# Reading a minibinder's interface with L-ectoine synthase

Our starting design was a 65-residue minibinder of helices and strands, which sat against a sheet and the C-terminal tail of L-ectoine synthase from Streptosporangiaceae.

The target sequence, possibly a single domain of the protein: MIFRDIADILHTERDVHHEYYRSTRLLLAEDGAGVGLTDTTLNPGTKAAYGYPDRTEIAYCLSGAATAVDLETGEEHAVGPGVLWVAPPGSRFTLAVTEPTRLICVFDPPIEGTGDRRTGPVRR

The starting binder: METKAERIARELLESEEPHDEVRLKDEADARELFDLMVDYGQVFLHPGPGGEYVVYFMKWDALSR

Predicted complex (target, then binder):
């Protein structure tokens, strides 16, 4: 049995902060649970394009407000508390975030948690 | 003729960095760059300090980890 309190992983390597979001990795591939799981908050004023070529992402909104646009169909969906979506492998969508938006994100296969570490030069 | 955003997109795709950040004064350039990068990874467009626009790009290979 895996038991993990988010309070125990805040301010560790599992707790990633960027200008655009924060993401706390409650489950990673190394945990052996079969999926990844993050508690993620997206910052307002951000537009982001998401999707994975080889991974399903399930997202469940706990709080906030955003607009999701499916880039294949052009369909728009309101995101707010209680809204869930599934992005199958190869899907592309955008989120335009208007309030701090907290999501529980599930990944199949599980993520390793190192892929979003900020690196590289600032270009102008 | 290659636009500023197209040049930057090429540089991002040729770079070995898993993540890159671009700061642009022109919103149209930033939006064009965002649109060019959507097929290659995750990309963020965010207003930055001083009236500039920030585009942050994370490659698919980095995100698979």
């Amino acid at each position: 049995m895996i038991f993990r309190d988010i309070a125990d992983i805040l301010h560790t390597e599992r707790d990633v902060h960027h200008e655009y979001y924060r993401s706390t990795r409650l489950l990673l591939a190394e945990d052996g649970a079969g999926v990844g799981l993050t508690d993620t908050t997206l910052n307002p004023g951000t537009k982001a394009a998401y999707g994975y070529p080889d991974r399903t992402e399930i997202a469940y909104c706990l709080s906030g407000a955003a607009t999701a646009v499916d880039l294949e169909t052009g369909e728009e969906h309101a995101v707010g508390p209680g809204v869930l979506w599934v992005a199958p492998p190869g899907s592309r969508f955008t989120l335009a975030v208007t309030e701090p938006t907290r999501l529980i994100c599930v990944f199949d296969p599980p993520i390793e948690g190192t892929g979003d570490r900020r690196t590289g030069p600032v270009r102008r | 003729m290659e636009t500023k955003a197209e040049r930057i997109a090429r540089e991002l795709l040729e770079s070995e960095e898993p993540h890159d950040e671009v700061r642009l004064k022109d919103e149209a350039d930033a939006r064009e760059l965002f649109d060019l990068m959507v097929d290659y990874g995750q990309v963020f467009l965010h207003p930055g300090p001083g009236g500039e626009y920030v585009v942050y790009f994370m490659k698919w290979d980095a995100l698979s980890r």

The binder's second strand paired with the target's strand at K47 and A49, with the binder's second helix lying alongside. Its first strand followed the target's arginine-rich tail, while its third strand and last helix reached neighbouring loops.

Every structure here was predicted, and every verdict on binding came from scoring those models, with nothing measured. A script chose the swaps, and each candidate was compared with the incumbent, the best design up to that point.

## F34→I

With F34→I, predicted binding was far weaker. The phenylalanine, on the binder's second helix, had rested against target K47, A48, A49 and T94. With isoleucine, the binder could not be placed reliably. A shorter, branched side chain probably could not cover the surface that the flat ring had spanned.

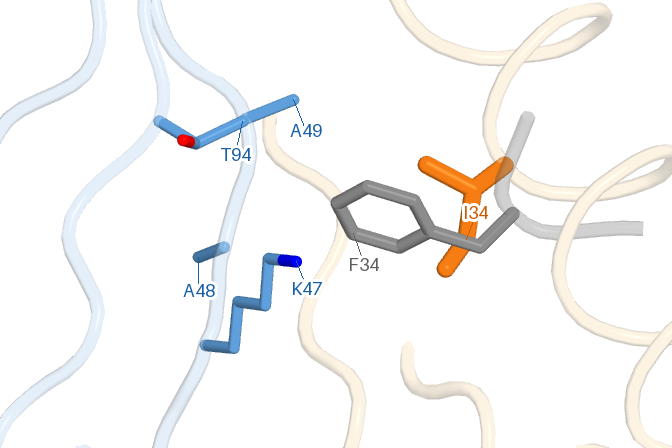
F34→I beside target K47, A48, A49 and T94, with the old side chain gray, the new one orange and target residues blue. Throughout, dashed lines are the polar contacts of just the one model drawn; the discussion ignores those that don't recur across predictions.

## Y56→K

Y56→K was far inferior by the score. From the third strand, the tyrosine had touched target H18, Y20 and R118, and the lysine candidate gave no dependable pose. Losing the ring and bringing a positive charge near an arginine may both have hurt.

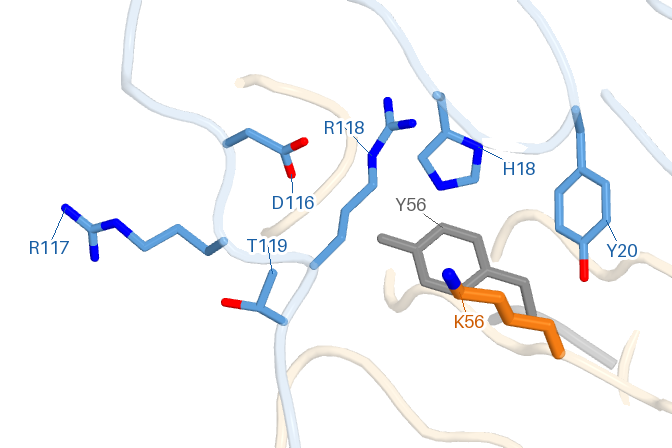
Y56→K among target H18, Y20 and D116 through T119.

## E21→V + G41→W

The pair E21→V + G41→W weakened predicted binding. On the first strand, binder E21 had made a salt bridge with target R118 and a backbone hydrogen bond with target R123. Valine held neither, and binder H19 also lost its hold on target R117. The new tryptophan on the second strand kept glycine's backbone bond to target R92. That pointed toward the valine, although the swaps were not separated.

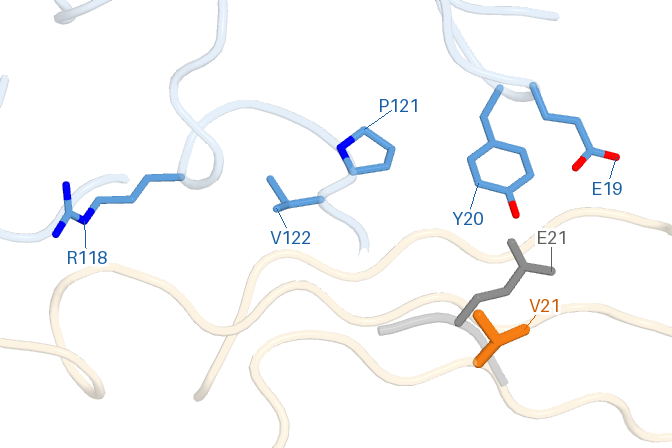
E21→V near target E19, Y20, R118, P121 and V122.

## L45→D + W60→L

The candidate carrying L45→D + W60→L came out inferior by the score. Binder L45 had paired through its backbone with target K47, while W60, on the last helix, had lain against target G51, Y52, P53 and R92. The new pose was too uncertain to show whether the added charge or the missing ring mattered more.

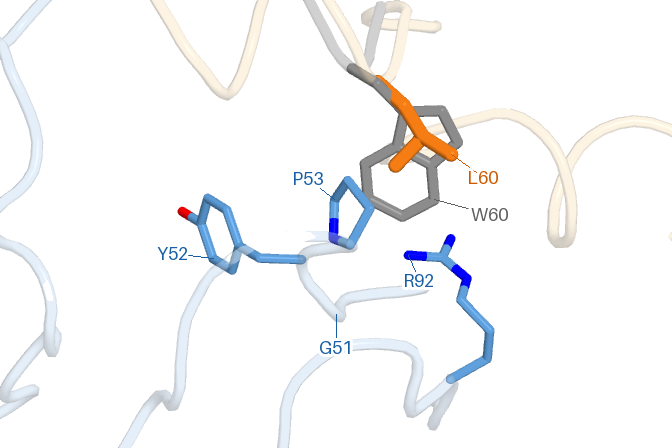
W60→L beside target G51, Y52, P53 and R92.

## F34→M + E52→K

Predicted binding became much weaker with F34→M + E52→K. One swap removed the ring lying over the target's strand. The other reversed a third-strand charge that had formed a salt bridge with target R124. Either could have been costly, but no trustworthy pose emerged. The starting design remained the incumbent.

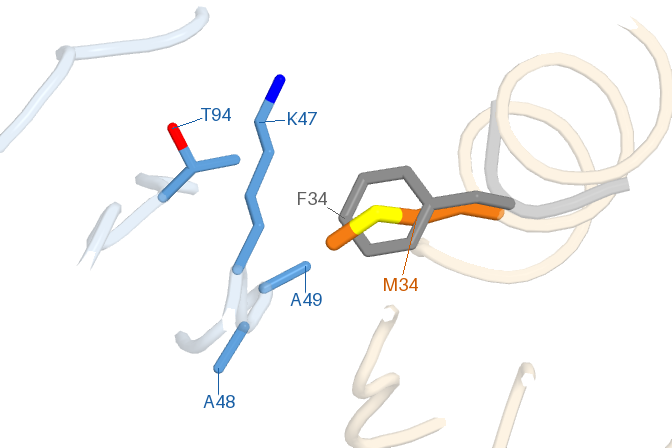
F34→M with target K47, A48, A49 and T94.

## Q42→H

Q42→H proved superior by the score and was carried forward. On the second strand, glutamine had leaned against target Y50. Histidine kept that contact, reached target Y52 and hydrogen-bonded to the backbone of target G51. A polar ring seemed well suited here, offering a flat face to the tyrosines and a nitrogen to the backbone between them.

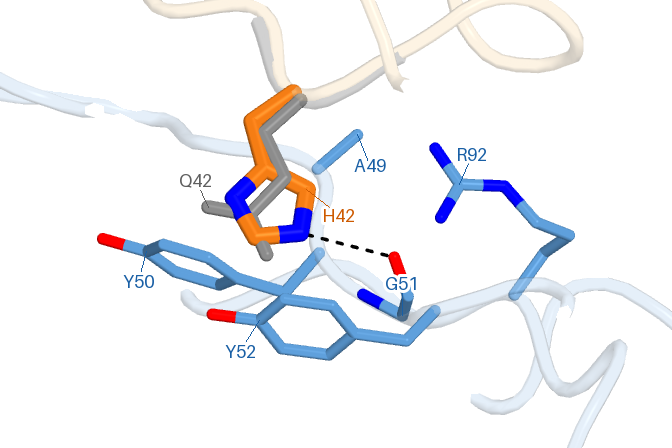
Q42→H among target A49, Y50, G51, Y52 and R92.

## D20→K

Against this new incumbent, D20→K gave weaker predicted binding. The first-strand aspartate had formed a salt bridge with target R123, whereas lysine found no lasting partner. The likely reason was electrostatic, since a positive side chain now stood where an acid had attracted the arginine.

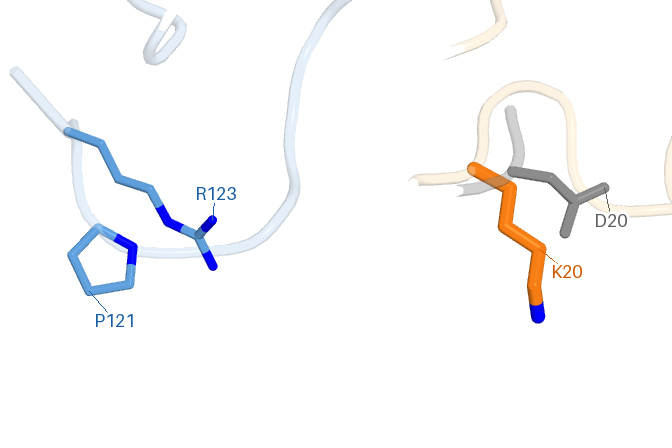
D20→K near target P121 and R123.

## E11→R + Y56→I

Together, E11→R + Y56→I were inferior by the score. Binder E11, on the first helix, had only grazed target R123, and arginine made no consistent contact. Isoleucine at binder position 56 still met target Y20 but no longer reached R118. Binder H19 also let go of target G115 and D116, suggesting a looser fit along the tail.

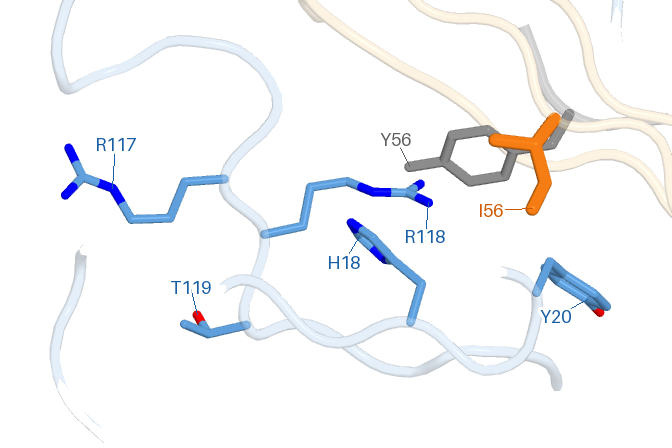
Y56→I beside target H18, Y20, R117, R118 and T119.

## L12→R + E21→H

L12→R + E21→H left predicted binding far weaker. The first-helix leucine had rested on target R123, a contact that arginine abandoned. Histidine bonded to the backbone of target R123 and touched R124, but the salt bridge to target R118 was gone, and the binder moved. Adding a positive charge while removing an acid plausibly suited this basic tail poorly.

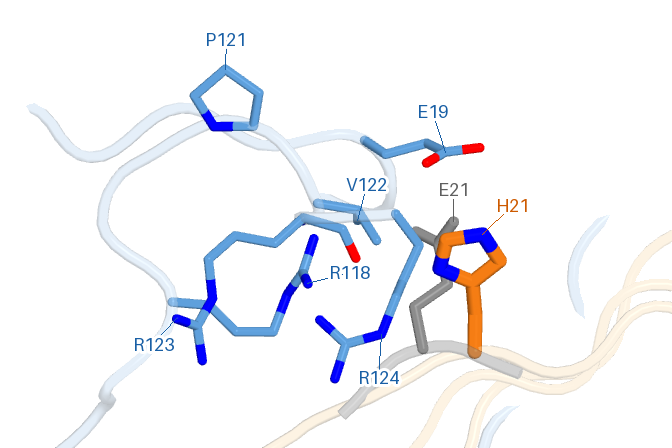
E21→H with target E19, R118 and P121 through R124.

## L12→E

By the score, L12→E was inferior to the incumbent. Glutamate gained a salt bridge with target R124 but gave up leucine's contact with target R123. With both charges now tried here, the inference was that a nonpolar side chain fitted better against that arginine. An exposed salt bridge need not repay lost packing.

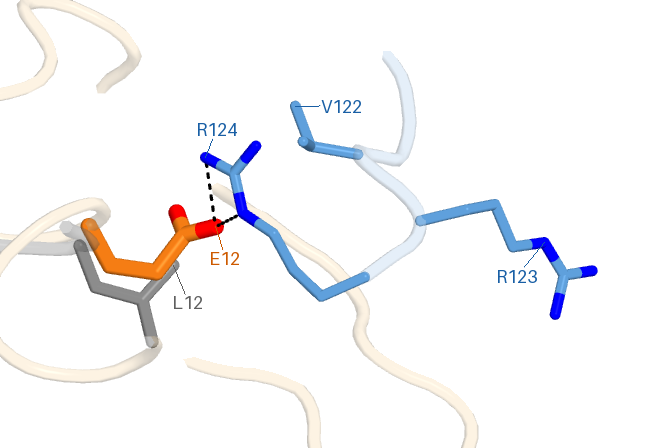
L12→E near target V122, R123 and R124.

## R23→K + Y56→F

The swaps R23→K + Y56→F produced weaker predicted binding. On the first strand, binder R23 had brushed target V122, R123 and R124, and lysine lost even that. Phenylalanine preserved tyrosine's contacts with target Y20 and R118. Elsewhere, a little packing along the tail disappeared, but these modest differences did not clearly explain the result.

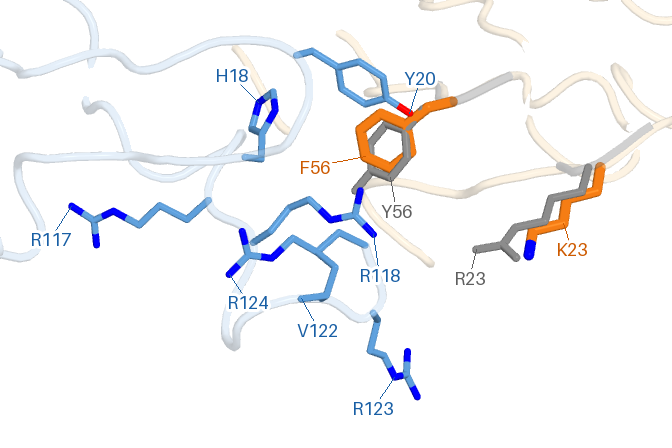
R23→K + Y56→F among target H18, Y20, R117, R118 and V122 through R124.

## H19→P + D20→H

H19→P + D20→H made a candidate far inferior by the score. Binder H19 had hydrogen-bonded to the target backbone at G115 and R117, and binder D20 had paired with target R123. Neither replacement engaged the target, the pose changed, and binder E21 and Y56 lost target R118. Proline lacks a backbone NH and may have distorted the first strand, though its effect could not be separated from losing the acid.

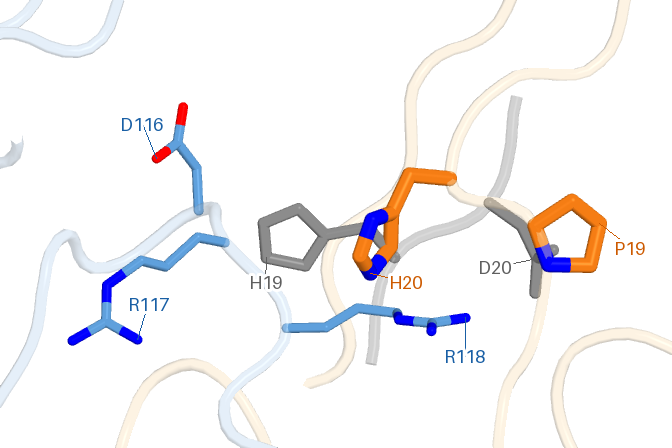
H19→P + D20→H near target D116, R117 and R118, with the old binder overlaid on the new pose.

## F34→M

On its own, F34→M made predicted binding much weaker. Methionine still lay against target K47, A48 and A49, but it missed T94. This swap had earlier come paired with E52→K; here it was enough for a large loss by itself. A flexible chain apparently could not stand in for a broad, rigid ring.

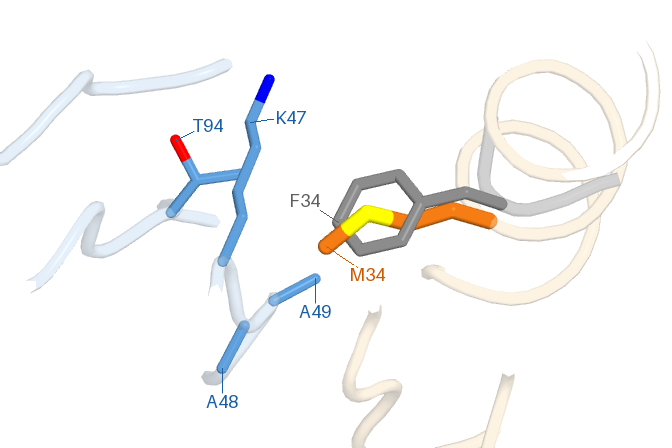
F34→M against target K47, A48, A49 and T94.

## F34→L

F34→L was also far inferior by the score. Leucine only skimmed target K47, and nearby binder V38 lost its contacts with target L71 and R92. Isoleucine, methionine and leucine had now all fared badly, so the position seemed to depend on aromatic shape as well as hydrophobicity.

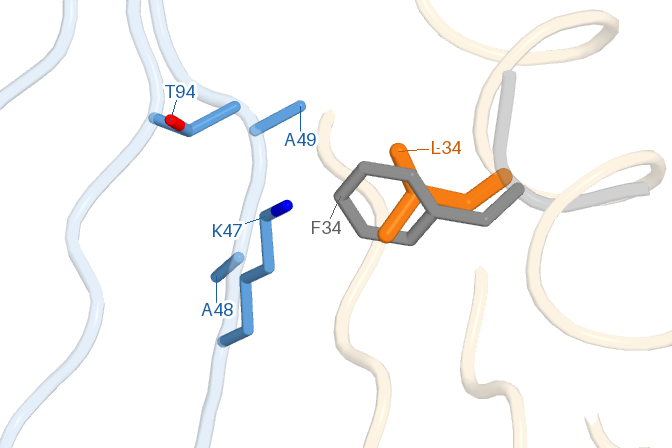
F34→L beside target K47, A48, A49 and T94.

## E21→R

Weaker predicted binding followed E21→R. The binder's glutamate had sat near both target E19, a like charge, and target R118, an opposite one. Arginine formed a salt bridge with E19 but surrendered the bridge to R118 and the backbone bond to target R123. Relieving the repulsion appeared to be worth less than holding the tail.

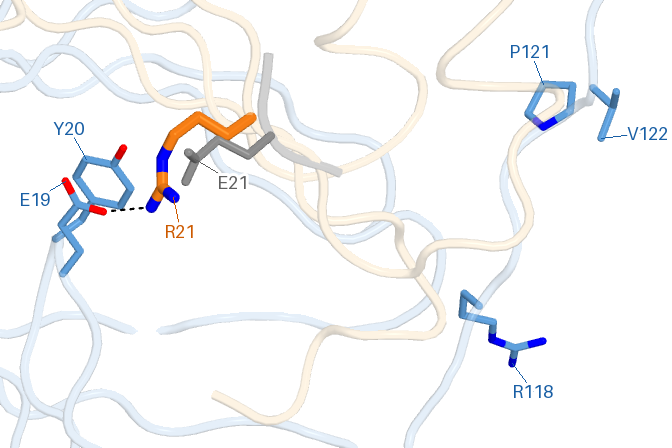
E21→R among target E19, Y20, R118, P121 and V122.

## F44→H + W60→M

With F44→H + W60→M, predicted binding grew stronger, and both swaps joined Q42→H in the incumbent. On the second strand, histidine kept phenylalanine's contacts with target Y21, A48 and Y50, gave up Y20 and T46, and added a hydrogen bond to Y50. Methionine stayed against target P53 but left R92.

Elsewhere, binder R23 gained a salt bridge with target E19, and binder P47 and L63 reached target G45 and Y52, respectively. These gains may have outweighed the lost packing, but neither swap could take the credit alone.

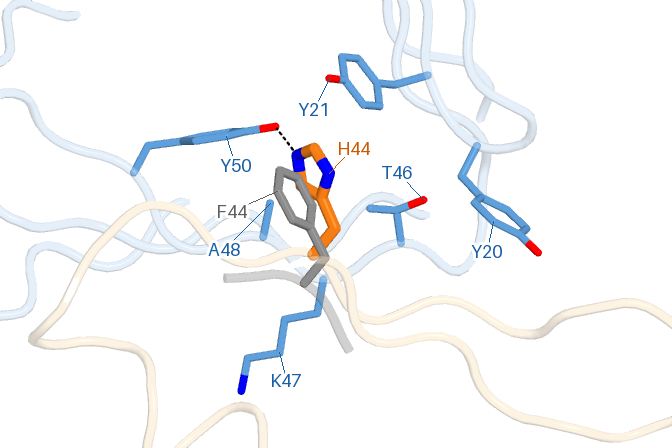
F44→H with target Y20, Y21, T46, K47, A48 and Y50.

## E6→Q + V38→T

E6→Q + V38→T was superior by the score and became the incumbent. Binder position 6, on the first helix, had no regular target partner before or after. On the second helix, threonine did what valine had done, touching target A49 and keeping a backbone hydrogen bond with target R92.

The gains lay farther away: binder P18 met target D116, binder H19 met target T119, and binder Y56 hydrogen-bonded to target H18. Contacts at the swapped positions did not explain the improvement.

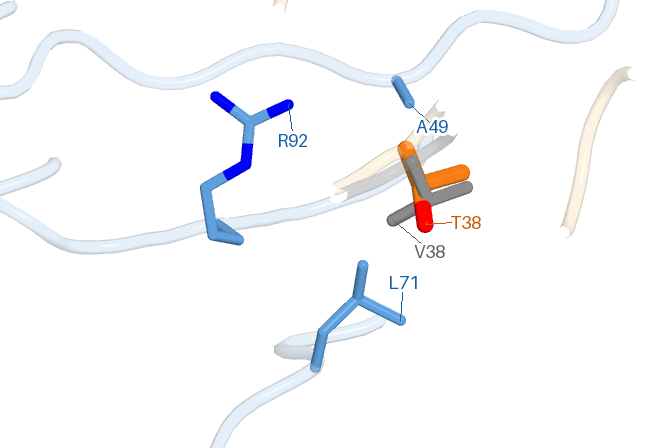
V38→T near target A49, L71 and R92.

## S15→R + M60→L

For S15→R + M60→L, predicted binding was far weaker. The serine, in a binder loop, had lightly touched target R123, and arginine did not. Leucine met target P53 just as methionine had. Contacts along the tail rearranged, with binder L12 losing target R123 and binder E17 losing target G120, while others formed near target D116. The extra positive charge may have unsettled the tail, but neither swap was tested alone.

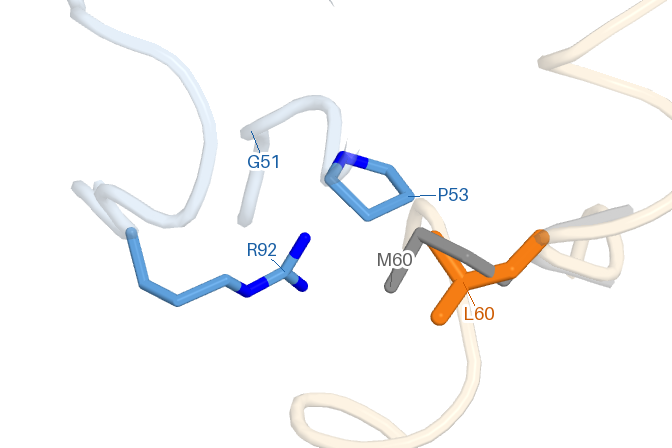
M60→L beside target G51, P53 and R92.

## E6→Q + V38→T + Q42→H + F44→H + W60→M

The best design overall carried these five swaps. It was far superior to the start by the score, and its interface was predicted with confidence.

Its sequence: METKAQRIARELLESEEPHDEVRLKDEADARELFDLMTDYGHVHLHPGPGGEYVVYFMKMDALSR

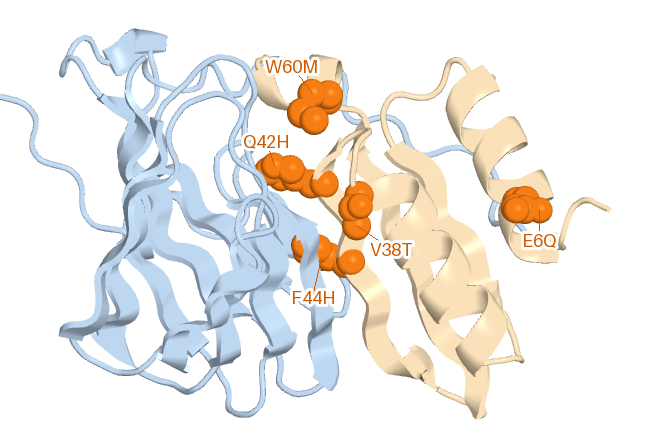
The whole final complex, with the target pale blue, the binder pale orange and side chains that differ from the start as orange spheres.

So what did this target want from a binder? At its sheet, the predictions favored backbone pairing through binder V43 and L45, with phenylalanine at binder position 34 covering target K47 through A49 and T94. Near the target's tyrosines, they favored polar rings: histidine at binder position 42, tyrosine at 56, and histidine at 44, tested only alongside methionine at 60. Binder Q6 and T38 were likewise supported only as a pair.

Along the target's tail, the predictions favored backbone pairing through binder H19, E21 and R23, a nonpolar L12 against target R123, and acids at binder positions 20 and 21. Binder E11 and E52 supplied further salt bridges to the tail in the final model. The things to avoid, by these predictions, were nonaromatic replacements at binder positions 34 and 56, swaps that broke the first strand's hydrogen bonds to the target, and new positive charges facing the target's arginines.